# Substitutions in a minibinder against a DUF3617 domain-containing protein

The target was a DUF3617 domain-containing protein from Alcaligenaceae.

Target sequence: MHQRFVHQAGFAVMCLSITAVSFAQSSLPDREPGLWEVTLKQGSSMAAMLEGMQETLAQMPEAQRKQMEQMMAQSGASFTQPNVLRQCLTAEAAKGEFKPTVDDAGMQCSEVDWHGSRTEGRYSMNCTNADGEWKIDGRIWDATSKSYKSEMTLHGVVDNQPVSIEMSQAARWVGADCQGIQPLQ

Starting binder: MTKKERQKLKRPIEKGVQKYLNRKVDRMGVGEKEKKKKKLDIKYMLKFAYISIDKAQDLYEASQQ

The two are predicted to dock like this:
């Protein structure tokens, strides 16, 4: 069974896919394949979204809640640590051999404009989708094959109103065994 | 899970998450213009995240055969 196109369910998955594209076109060391733990900045929009999902699930009938919890668990979501996600990185993606797009957002993006060293850098790319044009700016720092910190801002204009989405996280390698979590990449 | 079943599950989740996040914005000690912008930012953040969840679930179900 080929798992190259399996994406983990969860609200942070898109942001992590954008970070993966940036690594592939960077000067940073290759990430170790296996299970990674991604901790979203506390109080961030992504962490708040996961908190909102958990509160909404607590209000739902048990059958519906269990169905959604099963979907979220397949994505590595934690119900006791809402700002923590686990992600399985394949050897292909770790080597930069996987070239993902943000497929379901309908985004088509330019090549990454990267400036950095082996431990840190900044990047940008321009993307388009059905809602319009989007610019992604970000940085990655304290990077090793087993850890990094990153932040990203997605900028757009919709109906002449600016939109910005900020994400910030720290990632660390846990081990080679993905513990049943489906690979993102 | 069928696509129809997923949508029935997804709709109340989308509404609940949006309501929760809007409440957090409303409790912020900032002006109404900034609250409006933050709610717009949240709307598009959820749209992107939700599209990703649908794709991930489709791929997961395909991998289970």
């Amino acid at each position: 069974m080929h798992q190259r196109f399996v994406h983990q369910a969860g609200f942070a998955v898109m942001c992590l896919s954008i970070t993966a594209v940036s690594f592939a076109q960077s000067s940073l060391p290759d990430r170790e394949p296996g299970l990674w733990e991604v901790t979203l900045k506390q109080g961030s929009s992504m962490a708040a979204m996961l908190e909102g999902m958990q509160e909404t699930l607590a209000q739902m009938p048990e059958a519906q809640r269990k169905q959604m919890e099963q979907m979220m668990a397949q994505s590595g979501a934690s119900f006791t640590q809402p700002n923590v996600l686990r992600q399985c990185l394949t050897a292909e993606a770790a080597k930069g051999e996987f070239k993902p797009t943000v497929d379901d957002a309908g985004m088509q993006c330019s090549e990454v404009d990267w400036h950095g060293s082996r431990t840190e850098g900044r990047y940008s790319m321009n993307c388009t989708n059905a809602d319009g044009e989007w610019k992604i700016d970000g940085r990655i720092w304290d990077a090793t094959s087993k850890s990094y910190k990153s932040e990203m801002t997605l900028h757009g204009v919709v109906d002449n109103q600016p939109v910005s989405i900020e994400m910030s996280q720290a990632a660390r390698w846990v081990g080679a065994d993905c513990q049943g979590i489906q690979p993102l990449q | 899970m069928t696509k129809k079943e997923r949508q029935k599950l997804k709709r109340p989740i989308e509404k609940g998450v949006q309501k929760y996040l809007n409440r957090k914005v409303d409790r912020m000690g900032v002006g109404e213009k900034e609250k409006k912008k933050k709610k717009l930012d949240i709307k598009y953040m959820l749209k992107f995240a939700y599209i990703s969840i649908d794709k991930a679930q489709d791929l997961y179900e395909a991998s289970q055969q």

All structures and outcomes here were computed, and none was checked by experiment.

## Trial 1: L59E

The starting binder served as the first reference. Its L59, late in helix 2, rested against target V6. With glutamate there, the design scored far above the reference and replaced it.

E59 lay near target D104, a pairing of like charges that does not explain the gain. Elsewhere, binder M45 and Y50 picked up target M46 and M49, respectively, so the benefit may have been indirect.

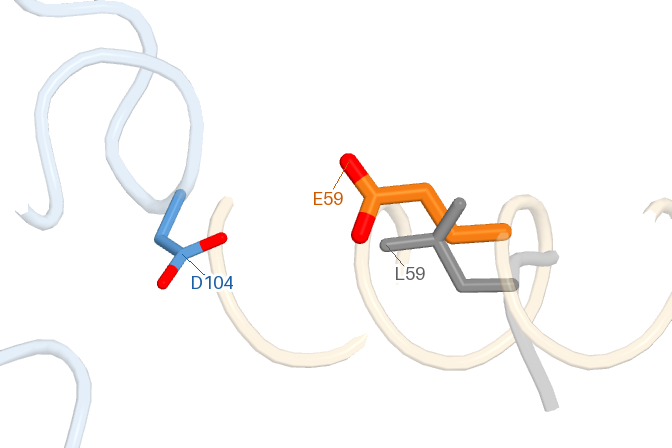
L59E near target D104, with the old binder overlaid on the new pose, the old side chain gray, the new one orange and target residues blue. Throughout, dashed lines are the polar contacts of just the one model drawn; the description keeps to bonds found in a majority of the models.

## Trial 2: M45L and Q57H

In helix 2, M45 packed against target S45, M46, M49 and I165, while Q57 grazed target Q8. The double substitution ranked lower and was dropped.

L45 lost both target methionines, and H57 only brushed target Q8 and A9. Leucine's shorter reach was a plausible cause, although neither substitution was tested alone.

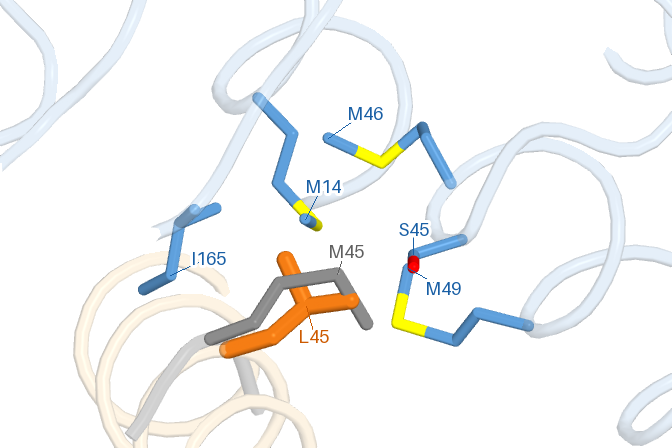
M45L among target M14, S45, M46, M49 and I165.

## Trial 3: D41Y

D41 in helix 2 formed a hydrogen bond to the backbone of S164, in a target strand. Tyrosine was predicted to destabilize the complex greatly, so aspartate stayed.

Y41 touched target S164 and I165, but the hydrogen bond disappeared and the binder shifted. The bulky ring probably could not fit where a short carboxylate had met the backbone.

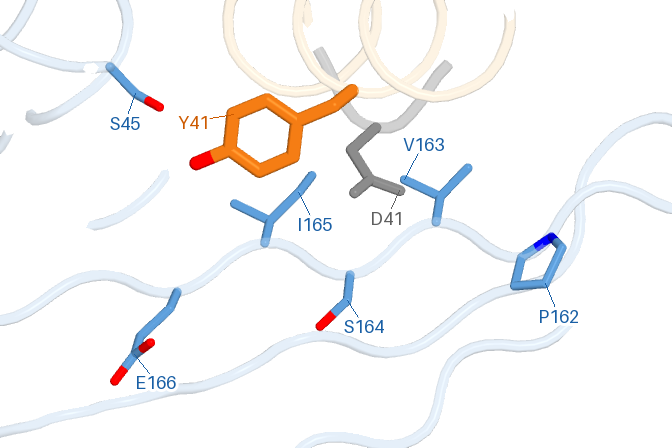
D41Y beside target S45 and the stretch from P162 to E166.

## Trial 4: E14F and I53M

E14 in helix 1 had no lasting target contact, and I53 in helix 2 touched target F11. The calculation favored the pair of substitutions, and this design became the reference.

F14 reached target M53, while the binder's own M53 met target M68 and M71. Both an aromatic ring and a flexible nonpolar chain suit methionine-rich helices, so either could have supplied the gain.

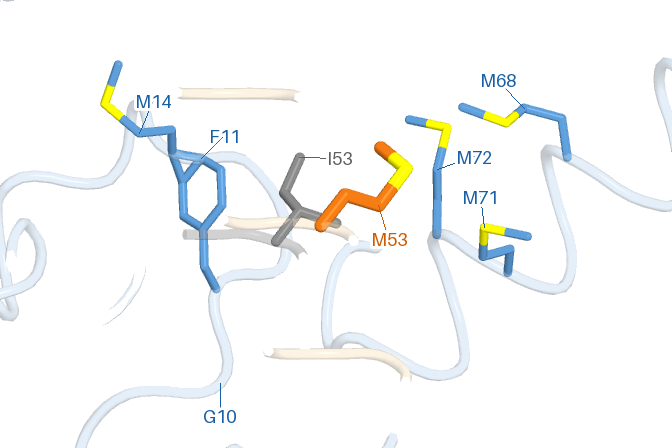
I53M with target F11, M14, M68, M71 and M72.

## Trial 5: R6I and Y20L

In helix 1, R6 lay against target M71. Y20 hydrogen-bonded to target E51 and also covered G52 and E55. Predicted binding was weaker after both were replaced, and the reference stood.

I6 found no steady partner. L20 kept target G52 and E55 but had no hydroxyl for E51, and binder K24 lost its salt bridge to that glutamate. Losses at either site may have mattered.

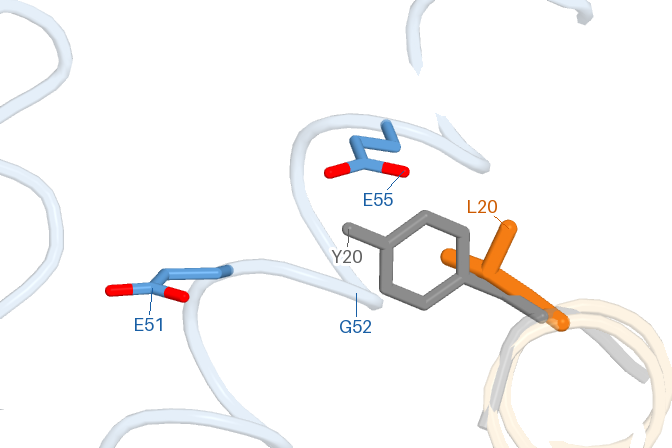
Y20L facing target E51, G52 and E55.

## Trial 6: L21I and K47R

L21 in helix 1 touched target A48, and K47 in helix 2 formed a salt bridge with target D131. Together, these conservative substitutions scored below the reference and were discarded.

R47 preserved the salt bridge, and I21 touched target M49 as well as A48. The contacts did not account for the decline, though isoleucine generally suits a helix less well than leucine.

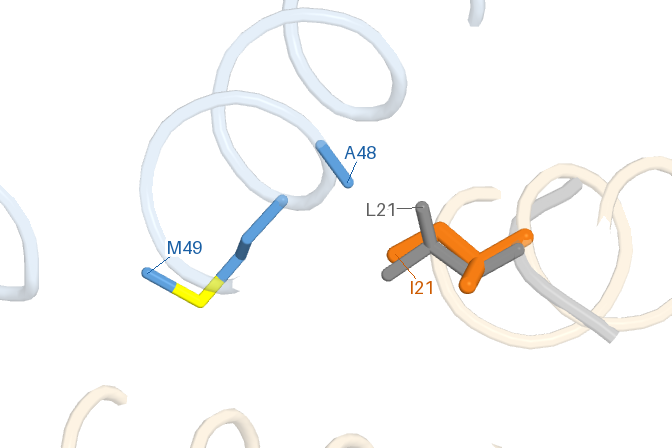
L21I next to target A48 and M49.

## Trial 7: K55H

K55 in helix 2 leaned on target D104. Histidine ranked about level with the reference and was not adopted.

H55 retained that contact and added a hydrogen bond to target H7. A bond to a potentially mobile loop may have been worth little.

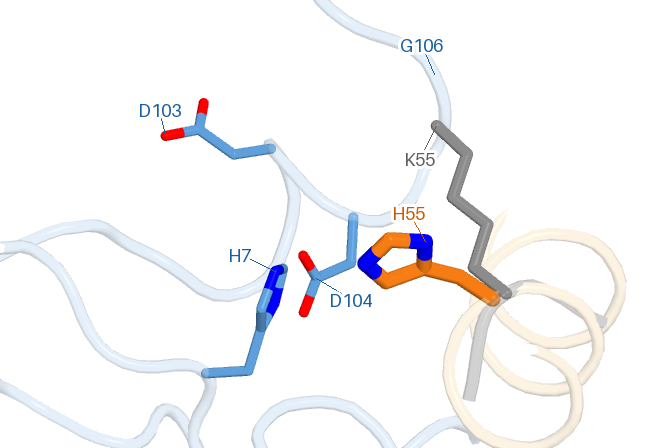
K55H with target H7, D103, D104 and G106.

## Trial 8: I13F and K37L

I13 in helix 1 sat among target M53, L57, M60 and M68. K37 in helix 2 touched target P162 and hydrogen-bonded to S164. The two substitutions were predicted to stabilize the complex, and both entered the reference.

F13 kept the old partners and added target T56 and M72, suggesting that the ring filled this nonpolar patch more fully. L37 gave up the hydrogen bond and lay against target Q161 and P162. Their contributions were not separated.

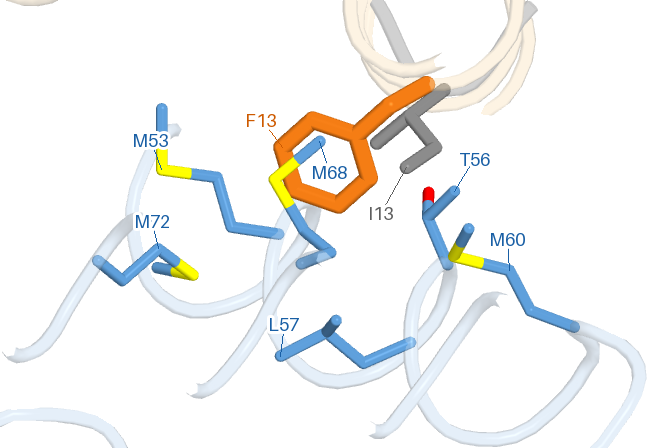
I13F amid target M53, T56, L57, M60, M68 and M72.

## Trial 9: Y44L and F48T

These aromatic residues sat a turn apart in helix 2. Y44 contacted target D131, W134, V158 and V163, and F48 contacted target A105, M107, W134, L154 and I165. The calculation strongly disfavored replacing them, so both remained.

L44 reached only target W134, and T48 only target M14. Neighboring binder residues also lost contacts. The smaller side chains probably left a broad hydrophobic surface poorly covered.

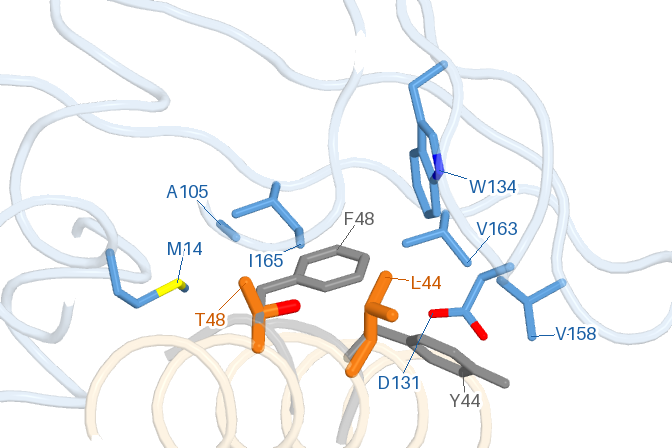
Y44L and F48T with target M14, A105, D131, W134, V158, V163 and I165.

## Trial 10: V17Y

V17 in helix 1 fitted against G52, M53 and T56 of a target helix. The tyrosine variant ranked far lower and was set aside.

Y17 kept those neighbors and hydrogen-bonded to the backbone of target M49, but binder F13 and F14 both lost target M53. The large ring likely disrupted the packing around it.

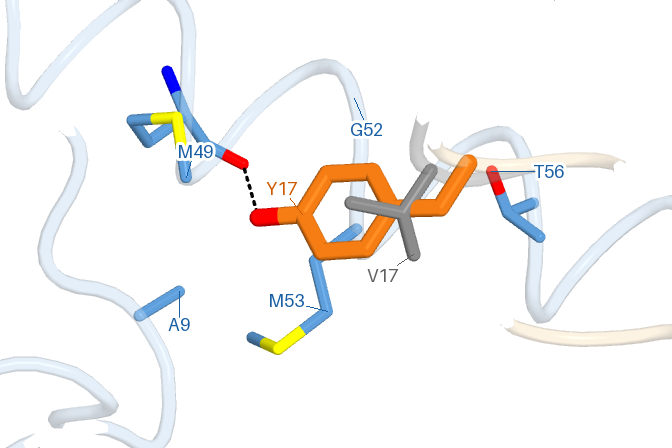
V17Y against target M49, G52, M53 and T56.

## Trial 11: L37Q

L37 in helix 2 rested on target Q161 and P162. Glutamine left predicted binding essentially unchanged, and leucine was kept.

Q37 touched target P162 and hydrogen-bonded to its backbone, perhaps offsetting the lost packing. This tolerance hinted that I13F had mattered more in trial 8.

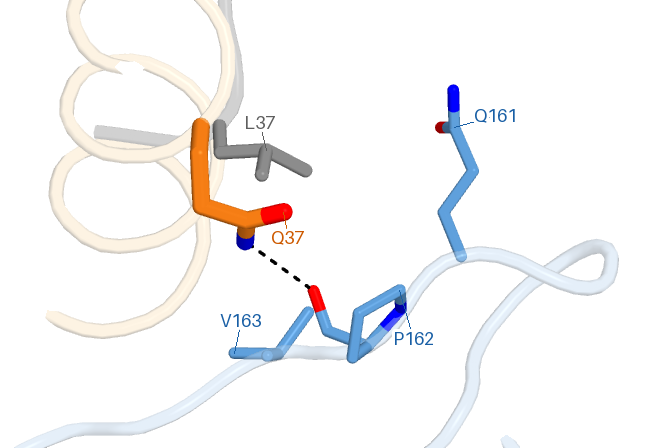
L37Q alongside target Q161, P162 and V163.

## Trial 12: K55A

K55 in helix 2 still lay against target D104. Shortened to alanine, it scored on a par with the reference, which was retained.

A55 made no persistent target contact. Since lysine, histidine and alanine fared alike, this side chain probably contributed little.

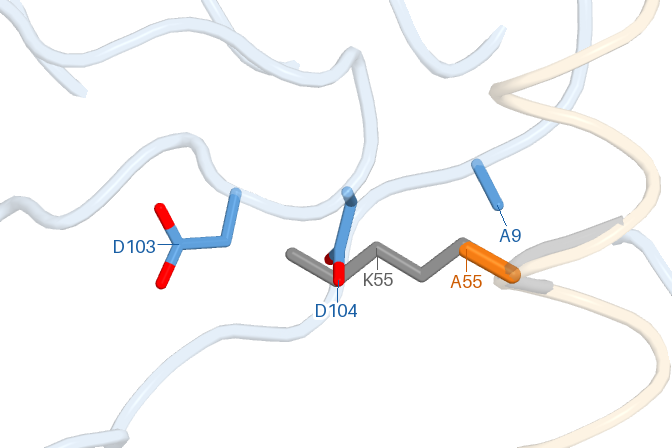
K55A near target A9, D103 and D104.

## Trial 13: K24E and Y44K

K24 in helix 1 formed a salt bridge with target E51, while Y44 in helix 2 covered target D131, W134, V158 and V163. Predicted binding was much weaker with these substitutions, and neither was kept.

E24, now carrying the same charge as target E51, lost the bridge. K44 held only target W134 and V158. Both changes may have hurt, and as in trial 9, losing the ring at position 44 accompanied a large drop.

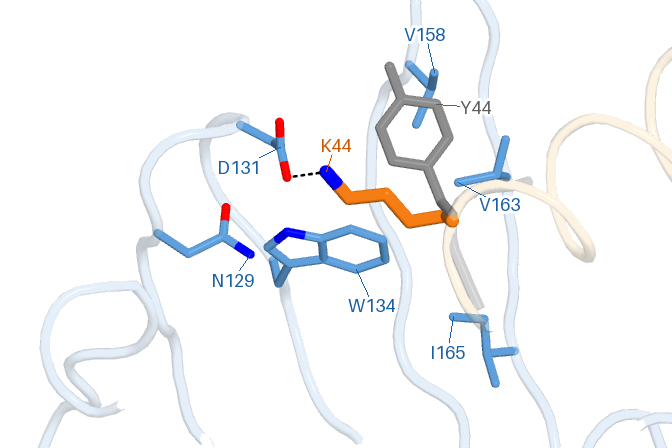
Y44K with target N129, D131, W134, V158, V163 and I165.

## Trial 14: G16D

G16 in helix 1 made only glancing contact with target T56. The calculation was indifferent to aspartate, and the reference stayed.

D16 likewise just skimmed that threonine, suggesting a peripheral position with room for a charge.

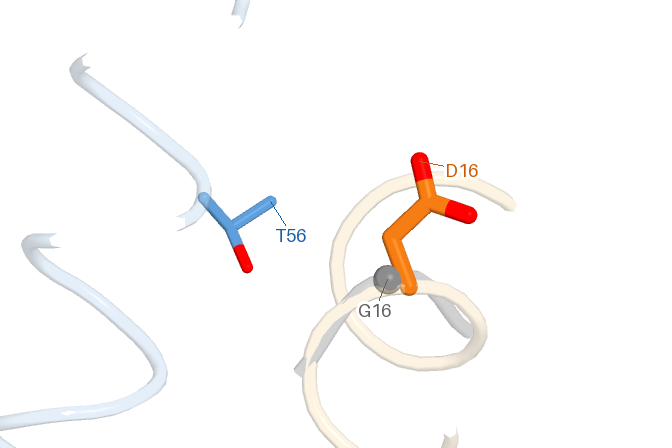
G16D beside target T56.

## Trial 15: K10F

K10 in helix 1 lay along target M71. Phenylalanine ranked about the same and was not carried forward.

F10 touched target M68 and M71, but binder F13 lost target M60 and binder M53 lost target M71. Packing seemed to have been redistributed without net benefit.

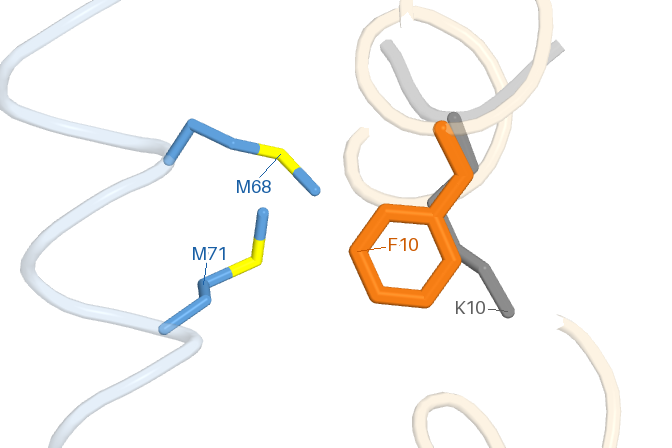
K10F next to target M68 and M71.

## Trial 16: I51T

I51 in helix 2 contacted target A105. The threonine variant scored roughly even with the reference, so isoleucine remained.

T51 touched the same alanine, and a smaller branched side chain was apparently enough.

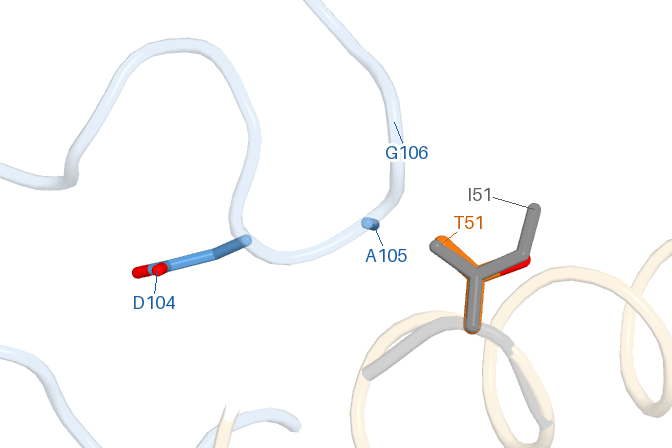
I51T with target D104, A105 and G106.

## The final design

The best design was the reference from trial 8, carrying I13F, E14F, K37L, I53M and L59E. It ranked far higher than the start, and its interface was predicted with confidence.

Final binder: MTKKERQKLKRPFFKGVQKYLNRKVDRMGVGEKEKKLKKLDIKYMLKFAYISMDKAQDEYEASQQ

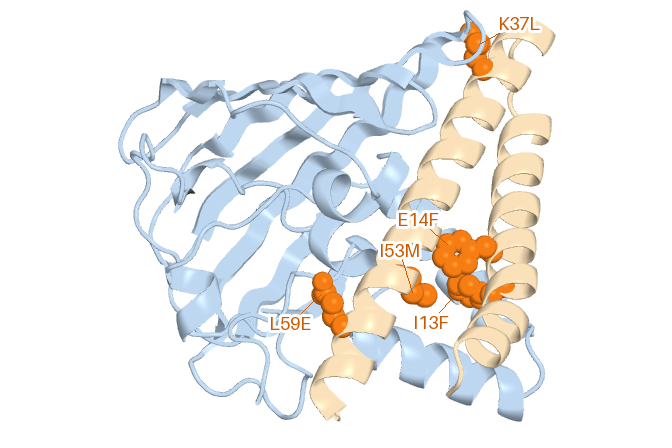
The final complex, with the target pale blue, the binder pale orange and side chains that differ from the start as orange spheres.

## What this target wants from a binder

The predictions favored hydrophobic coverage of two target surfaces. Against the methionine-rich helices, they preferred a binder with aromatic F13 and F14, flexible M53 and compact V17. Against the strands around target W134 and I165, they preferred aromatic Y44 and F48, with the long M45 beside them. Most of this evidence came from paired substitutions, leaving individual contributions uncertain.

The favored designs also held polar contacts: binder D41 with the backbone of target S164, binder Y20 and K24 with target E51, and binder K47 with target D131. Glutamate was strongly preferred over leucine at binder position 59, for unclear reasons. Positions 10, 16, 37, 51 and 55 tolerated the single substitutions tried.

The predictions argued against bulky rings at binder positions 17 and 41, and against variants that removed the rings at 20, 44 or 48, shortened M45 or reversed the charge at 24. An added hydrogen bond or contact did not by itself ensure a higher rank, especially when neighboring residues lost their packing.